Engineer: The target is the DNA repair protein RecO from Candidatus Babeliales, possibly just one domain of it, and the binder is an antibody Fv with a heavy and a light chain. Before any residue numbers, here are the sequences, numbered sequentially along each chain.
Target, RecO: MEHFLISHAIVLKNWFPKKNKVTILHEQFGKINLFITEKHEASKLCNGSLIFCDIKKKESSYQCDFLDVYFIPFNPDTYDLYFVHDILKICLNFAPWQIMMQDIFTLILEIYQNLESVTSEQKKIHLLKLFLYLGIFPEDRLLYQIVVQGYRVDIDNIDQILYKALHYCWSSDQI
Starting design, heavy and light chains: VH: DVQLQESGPGLVKPSQSLSLTCSVTGYSITDNYLWNWIRQFPGNKLEWMGYIRSGGRTGYNPSLKNRVSITRDTSKNQFFLKLNSVTAEDTARYYCTRSKSNDAYWGQGTLVTVSA VL: DIVMTQSQKFMSTSVGDRVSITCKASQNVFFAFAWYQQKPGQSPKLLIYSVSNRYTGVPDRFTGSGSGTDFTLTINNMKSEDLADYFCQQEYSDPWTFGAGTKLELK
How does this design sit?

Analyst: Everything here about structure or binding is computed, not measured in an experiment. In the model, the heavy chain covers an acidic stretch. Arg53 and Arg57 in CDR-H2 form salt bridges with the target's Asp54, and Lys100 in CDR-H3 forms one with its Glu41. Asn32 and Ser101 hydrogen-bond along the target strand from Leu67 to Val69. The light chain reaches a helix and nearby strands: Phe30 packs against the target's Leu109 and Gln113, Phe31 against Leu50, Phe71, Tyr112 and Gln113, and Tyr92 against His8, with a hydrogen bond to Glu27. This is the first parent.

Engineer: The first candidate changes three heavy-chain CDR-H2 residues: serine 54 to lysine, arginine 57 to lysine and threonine 58 to histidine. How would you characterise their impact on the bound state?

Analyst: The bound state is predicted to be essentially unaltered, so the parent stays. Ser54 only grazes the target's Asp65 and Phe66, while Lys54 forms a salt bridge with Glu38. Arg57 gives up its salt bridge with Asp54; Lys57 gains one with Asp65 but lies near the target's like-charged Lys56. Residue 58 has only slight contact either way. The charge gains and losses may roughly cancel.

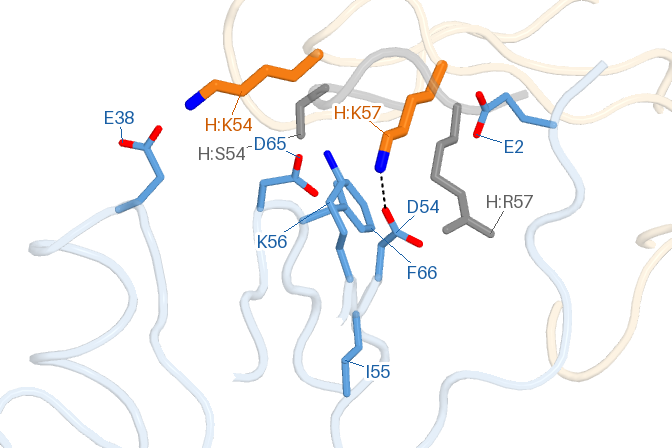
Heavy arginine 57 to lysine and serine 54 to lysine, old side chains gray and new ones orange, near the target's Glu38, Asp54, Lys56 and Asp65 in blue. In every panel, a dashed line is a polar contact in that particular model; a bond that most other predictions lack is treated as absent in the text.

Engineer: Next, two light-chain swaps: phenylalanine 30 to tyrosine in CDR-L1 and tyrosine 92 to arginine in CDR-L3. Keep or toss, binding-wise?

Analyst: Keep; predicted binding improves, and this candidate becomes the parent. Tyr30 still packs on the target's Leu109 and Gln113. Arg92 trades packing on His8 for a hydrogen bond to it, and its hydrogen bond to Glu27 becomes a salt bridge. Pairing opposite charges at Glu27 probably helps, but the two swaps came together, so neither can claim the gain.

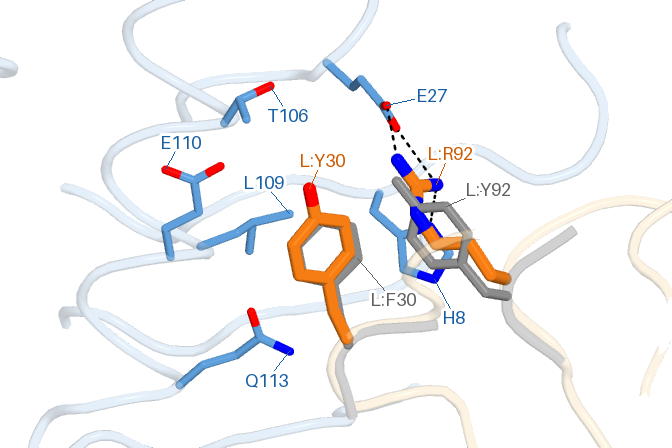
Light phenylalanine 30 to tyrosine and tyrosine 92 to arginine, near the target's His8, Glu27, Leu109 and Gln113.

Engineer: I'm tempted to drop heavy tyrosine 33 to tryptophan, in CDR-H1, from the panel. Would that mean missing a better binder?

Analyst: No, it is predicted to bind about as well as the parent, which stays. Tyrosine only brushes the target's Phe66, and so does tryptophan. The larger ring seems to find nothing new to hold.

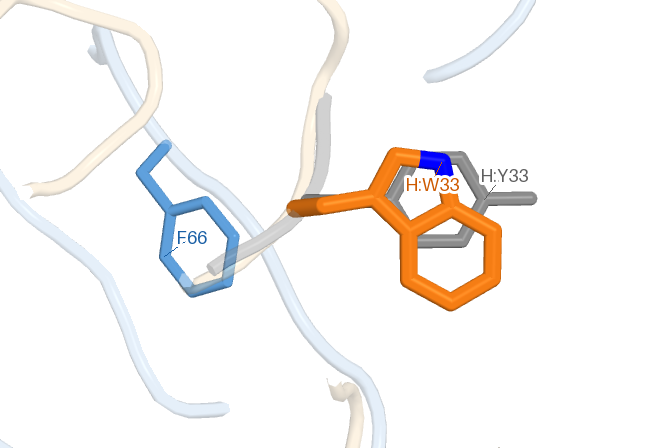
Heavy tyrosine 33 to tryptophan, near the target's Phe66.

Engineer: Now light phenylalanine 31 to isoleucine, in CDR-L1. What is its impact on the bound state?

Analyst: The bound state is predicted to be destabilised, so the parent stays. The contacts don't really explain it: Ile31 still packs on the target's Leu50, Phe71, Tyr112 and Gln113. Nearby, light Asn28 loses its hydrogen bond to Gln113, while the backbone of light Gly68 gains one. Isoleucine's different shape may simply fill this spot less well.

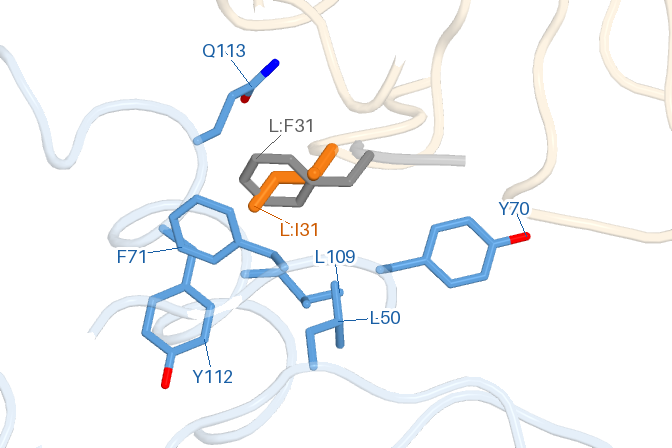
Light phenylalanine 31 to isoleucine, near the target's Leu50, Phe71, Tyr112 and Gln113.

Engineer: Light tryptophan 96 to tyrosine, in CDR-L3: keep or toss?

Analyst: Either; predicted binding is much the same, and the parent carries on. Trp96 has no lasting contact with the target in this parent, and Tyr96 just touches Phe52. With so little contact at stake, a small effect is unsurprising.

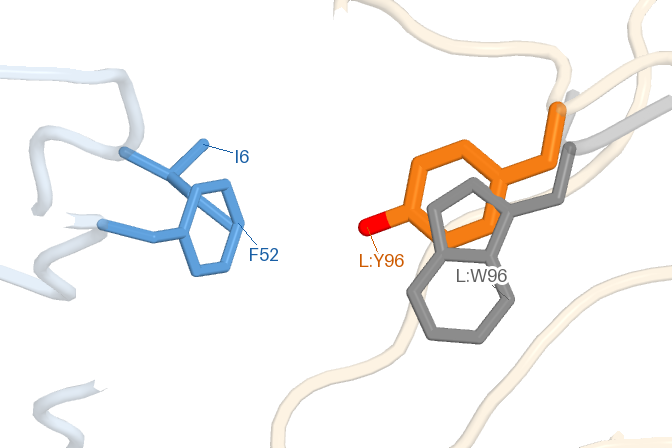
Light tryptophan 96 to tyrosine, near the target's Ile6 and Phe52.

Engineer: The next candidate puts threonine at three places: heavy serine 54 and glycine 55 in CDR-H2, and light alanine 32 in CDR-L1. If I drop it, do I miss a better binder?

Analyst: No, the model expects about the same binding, so the parent stays. In this parent, Ser54 hydrogen-bonds to the backbone of the target's Asp65; Thr54 only grazes that residue, though Thr55 now packs on it. Light Thr32 keeps Ala32's packing on Tyr70 and adds His8. The new packing may offset the lost hydrogen bond.

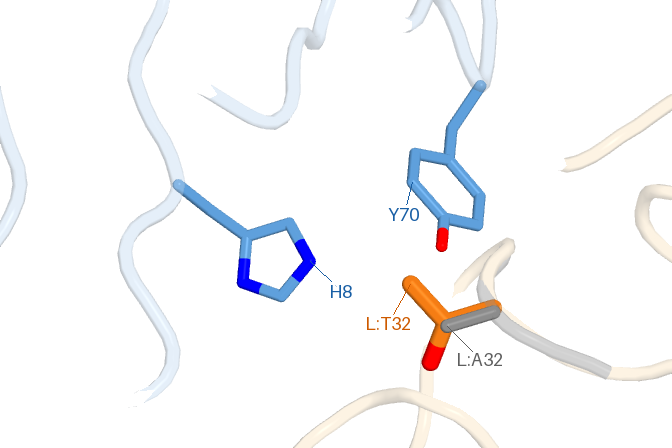
Light alanine 32 to threonine, near the target's His8 and Tyr70.

Engineer: Then heavy lysine 100 to asparagine in CDR-H3, with light glutamate 91 to tryptophan in CDR-L3. What happens to the bound state?

Analyst: It is predicted to be unaltered overall, and the parent stays. Asn100 packs on the target's Asp68 just as Lys100 does. Trp91 loses glutamate's hydrogen bond to Tyr70 but packs on Tyr70, His8 and Phe52. Wider aromatic packing may be making up for the lost polar contact.

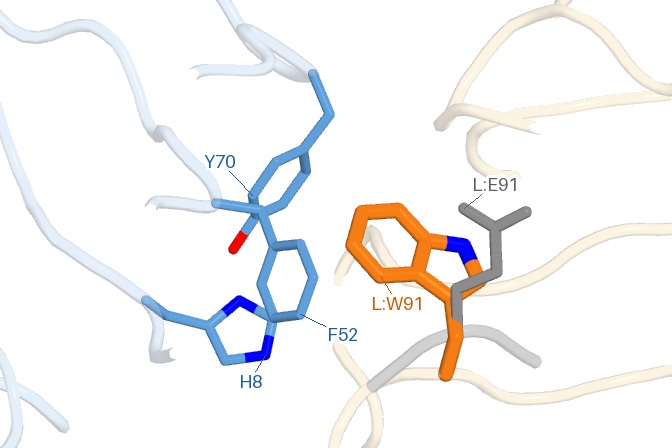
Light glutamate 91 to tryptophan, near the target's His8, Phe52 and Tyr70.

Engineer: Three light-chain swaps now: asparagine 28 to tyrosine and tyrosine 30 to asparagine in CDR-L1, plus arginine 92 to tyrosine in CDR-L3. Keep or toss?

Analyst: Toss; predicted binding worsens, and the parent is retained. Tyr28 loses Asn28's hydrogen bond to the target's Gln113. Asn30 makes one there instead and still packs on Leu109. Tyr92 keeps a hydrogen bond to Glu27 but not the salt bridge. That lost charge pairing is a plausible cause, though the swaps can't be separated.

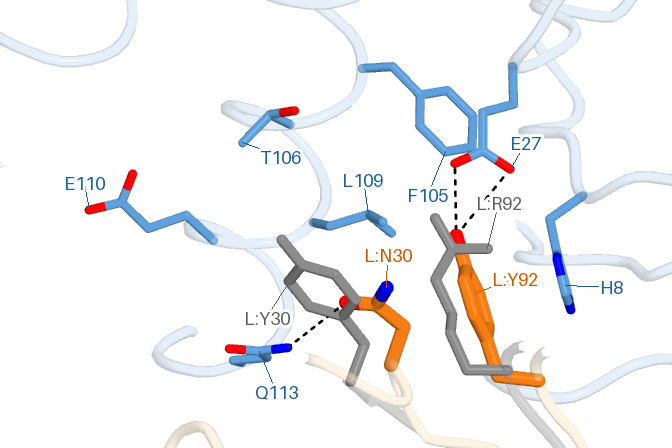
Light tyrosine 30 to asparagine and arginine 92 to tyrosine, near the target's His8, Glu27, Leu109 and Gln113.

Engineer: I could also leave out light aspartate 94 to histidine, in CDR-L3. Would I be missing a better binder?

Analyst: Yes, keep it; it is predicted to bind better, and it becomes the parent. Asp94 has no steady contact with the target, whereas His94 packs on Phe52, and light Trp96 now does too. An aromatic ring probably suits Phe52 better than a charged carboxylate. As a lone swap, it earns the credit.

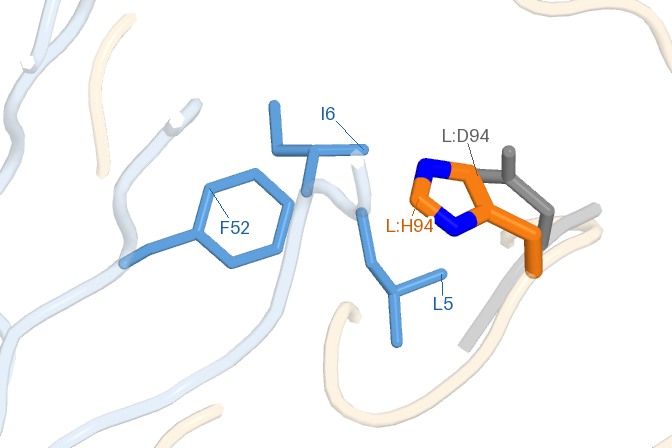
Light aspartate 94 to histidine, near the target's Leu5, Ile6 and Phe52.

Engineer: Back to CDR-H2, with heavy serine 54 to asparagine alone. How does the bound state respond?

Analyst: It is predicted to be destabilised, so the parent stays. Asn54 keeps the hydrogen bond to the backbone of the target's Asp65, so the loss shows up elsewhere: heavy Arg57 drops its salt bridge with Asp65, and light His94 and Trp96 both come off Phe52. The bulkier side chain may disturb the fit, but the contacts don't show how.

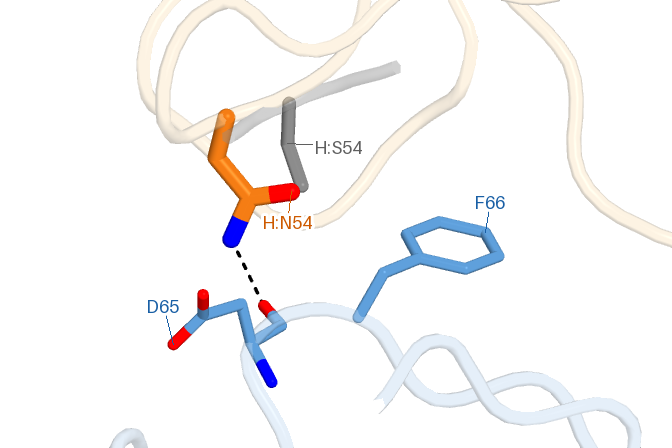
Heavy serine 54 to asparagine, near the target's Asp65 and Phe66.

Engineer: Light alanine 32 to methionine, in CDR-L1: keep or toss?

Analyst: Either; predicted binding is about level, and the parent stays. Ala32 packs on the target's Tyr70, and Met32 adds His8 and Leu50. The extra greasy contact apparently brings little net benefit.

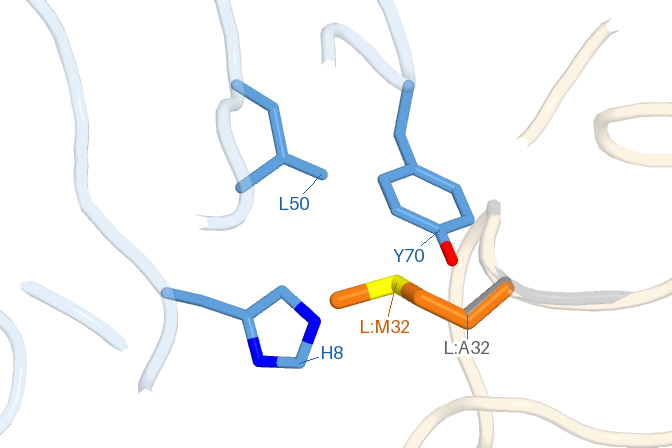
Light alanine 32 to methionine, near the target's His8, Leu50 and Tyr70.

Engineer: The next candidate combines heavy arginine 53 to tyrosine and arginine 57 to lysine, both in CDR-H2, with light phenylalanine 31 to proline in CDR-L1. Would dropping it cost a better binder?

Analyst: No, drop it; binding is predicted to decline, and the parent stays. Tyr53 loses arginine's salt bridge with the target's Asp54 but packs on Ile6, Asp54 and Phe66. Lys57 keeps its salt bridges with Asp54 and Asp65. Pro31 holds Leu50 and picks up Tyr70, but loses Phe71, Tyr112 and Gln113. That lost packing is a suspect, not a proven cause.

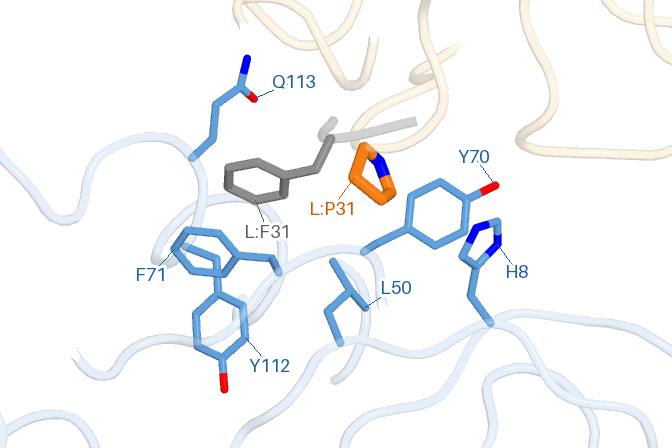
Light phenylalanine 31 to proline, near the target's Leu50, Tyr70, Phe71, Tyr112 and Gln113.

Engineer: Two neighbours in light CDR-L1 next: phenylalanine 31 to leucine and alanine 32 to proline. What is the effect on the bound state?

Analyst: Predicted to be unaltered, near enough, so the parent stays. Leu31 still packs on the target's Leu50, Phe71 and Tyr112, though not Gln113. Pro32 packs on His8 as well as Tyr70. Light Asn28 loses its hydrogen bond to Gln113, while the backbones of light Tyr30, Gly66 and Ser67 gain hydrogen bonds there. These changes may balance out.

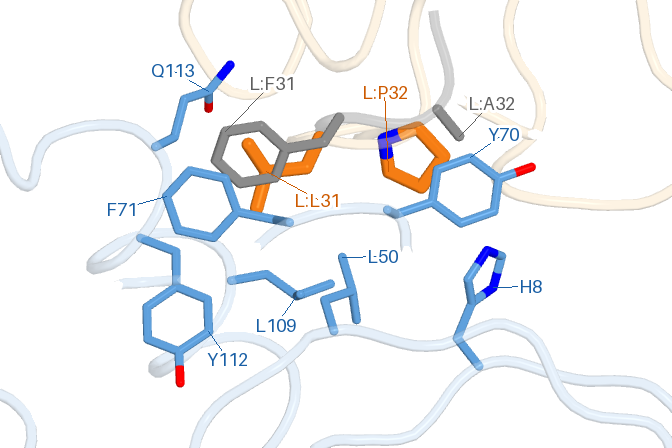
Light phenylalanine 31 to leucine and alanine 32 to proline, near the target's Leu50, Tyr70, Phe71 and Tyr112.

Engineer: Now heavy serine 54 to lysine in CDR-H2, heavy lysine 100 to aspartate in CDR-H3 and light glutamate 91 to arginine in CDR-L3. Keep or toss?

Analyst: Toss; predicted binding worsens, and the parent stays. Lys54 finds no lasting contact, giving up serine's hydrogen bond to the backbone of the target's Asp65. Asp100 sits close to Asp68, a like charge. Arg91 merely grazes Tyr70, where Glu91 packs and hydrogen-bonds. Repulsion at Asp68 may contribute, but the three can't be told apart.

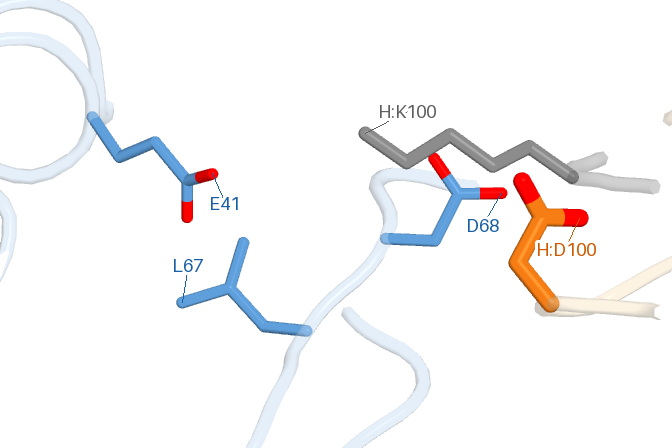
Heavy lysine 100 to aspartate, near the target's Glu41, Leu67 and Asp68.

Engineer: Another triple: heavy leucine 34 to phenylalanine in CDR-H1, heavy arginine 57 to leucine in CDR-H2 and light asparagine 28 to aspartate in CDR-L1. Do I lose a better binder by dropping it?

Analyst: No, drop it; binding is predicted to fall sharply, and the parent stays. Phe34 keeps packing on the target's Phe66 and adds Phe52. Leu57 packs on Phe4 but loses both salt bridges, to Asp54 and Asp65. Asp28 loses the hydrogen bond to Gln113. Removing a positive charge from an acidic patch is a likely contributor, though not an isolated one.

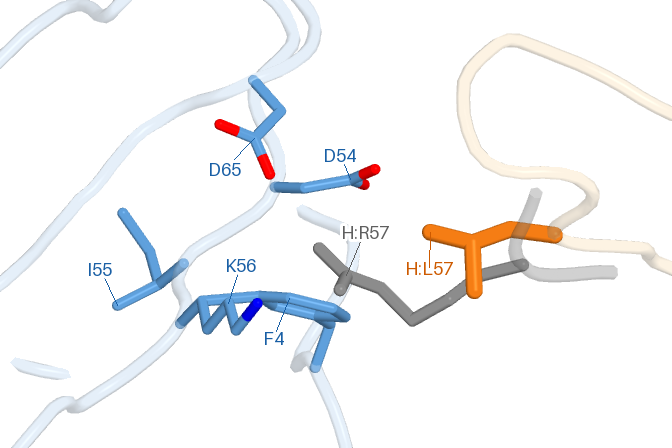
Heavy arginine 57 to leucine, near the target's Phe4, Asp54, Lys56 and Asp65.

Engineer: And heavy arginine 53 to tyrosine in CDR-H2, with light phenylalanine 31 to leucine in CDR-L1 and light glutamate 91 to glutamine in CDR-L3. How does the bound state change?

Analyst: It is predicted to be stabilised, and this candidate becomes the parent. Tyr53 gives up the salt bridge with the target's Asp54 but adds Phe66 to its packing on Ile6 and Asp54. Leu31 keeps all four of phenylalanine's contacts. Gln91 still packs on Tyr70, without the hydrogen bond. Broader packing by Tyr53 may help, but the credit belongs to the set.

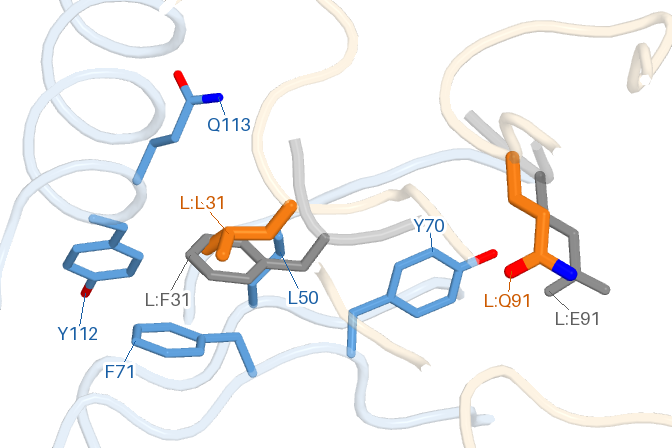
Light phenylalanine 31 to leucine and glutamate 91 to glutamine, near the target's Leu50, Tyr70, Phe71, Tyr112 and Gln113.

Engineer: So which design finishes as the overall best?

Analyst: That last parent, which is predicted to bind far better than the starting design. It carries heavy Tyr53 and light Tyr30, Leu31, Gln91, Arg92 and His94.
Final design, heavy and light chains: VH: DVQLQESGPGLVKPSQSLSLTCSVTGYSITDNYLWNWIRQFPGNKLEWMGYIYSGGRTGYNPSLKNRVSITRDTSKNQFFLKLNSVTAEDTARYYCTRSKSNDAYWGQGTLVTVSA VL: DIVMTQSQKFMSTSVGDRVSITCKASQNVYLAFAWYQQKPGQSPKLLIYSVSNRYTGVPDRFTGSGSGTDFTLTINNMKSEDLADYFCQQQRSHPWTFGAGTKLELK

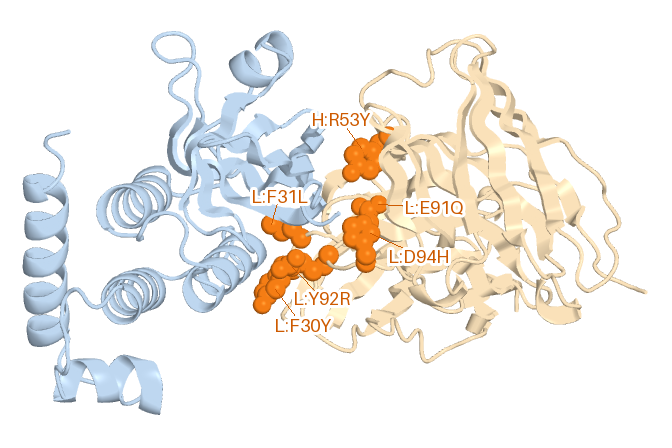
The whole final complex, target pale blue and binder pale orange, with the side chains that differ from the start as orange spheres.

Engineer: What does this target want from a binder?

Analyst: On the heavy chain, the predictions favor a positive charge at 57, facing the target's Asp54 and Asp65; the leucine candidate fares far worse, though in company. Position 54 is best kept as serine, since asparagine alone hurts. Tyrosine at 53 is workable, appearing in one better and one worse candidate. At 100, lysine or asparagine seems acceptable, while aspartate beside Asp68 looks risky. Asn32 and Ser101, never varied, hold the strand through hydrogen bonds.

On the light chain, the clearest lesson is histidine at 94, an aromatic partner for Phe52. Arginine at 92 suits Glu27, though it was only tested alongside other swaps. Position 31 wants a greasy side chain of the right shape: phenylalanine or leucine, not isoleucine, and probably not proline. Position 32 is forgiving, and extra bulk there gains nothing clear. At 91, glutamine sits in the best design and arginine in a worse one. Above all, avoid giving up charge pairing with the acidic patch or placing negative charge against it.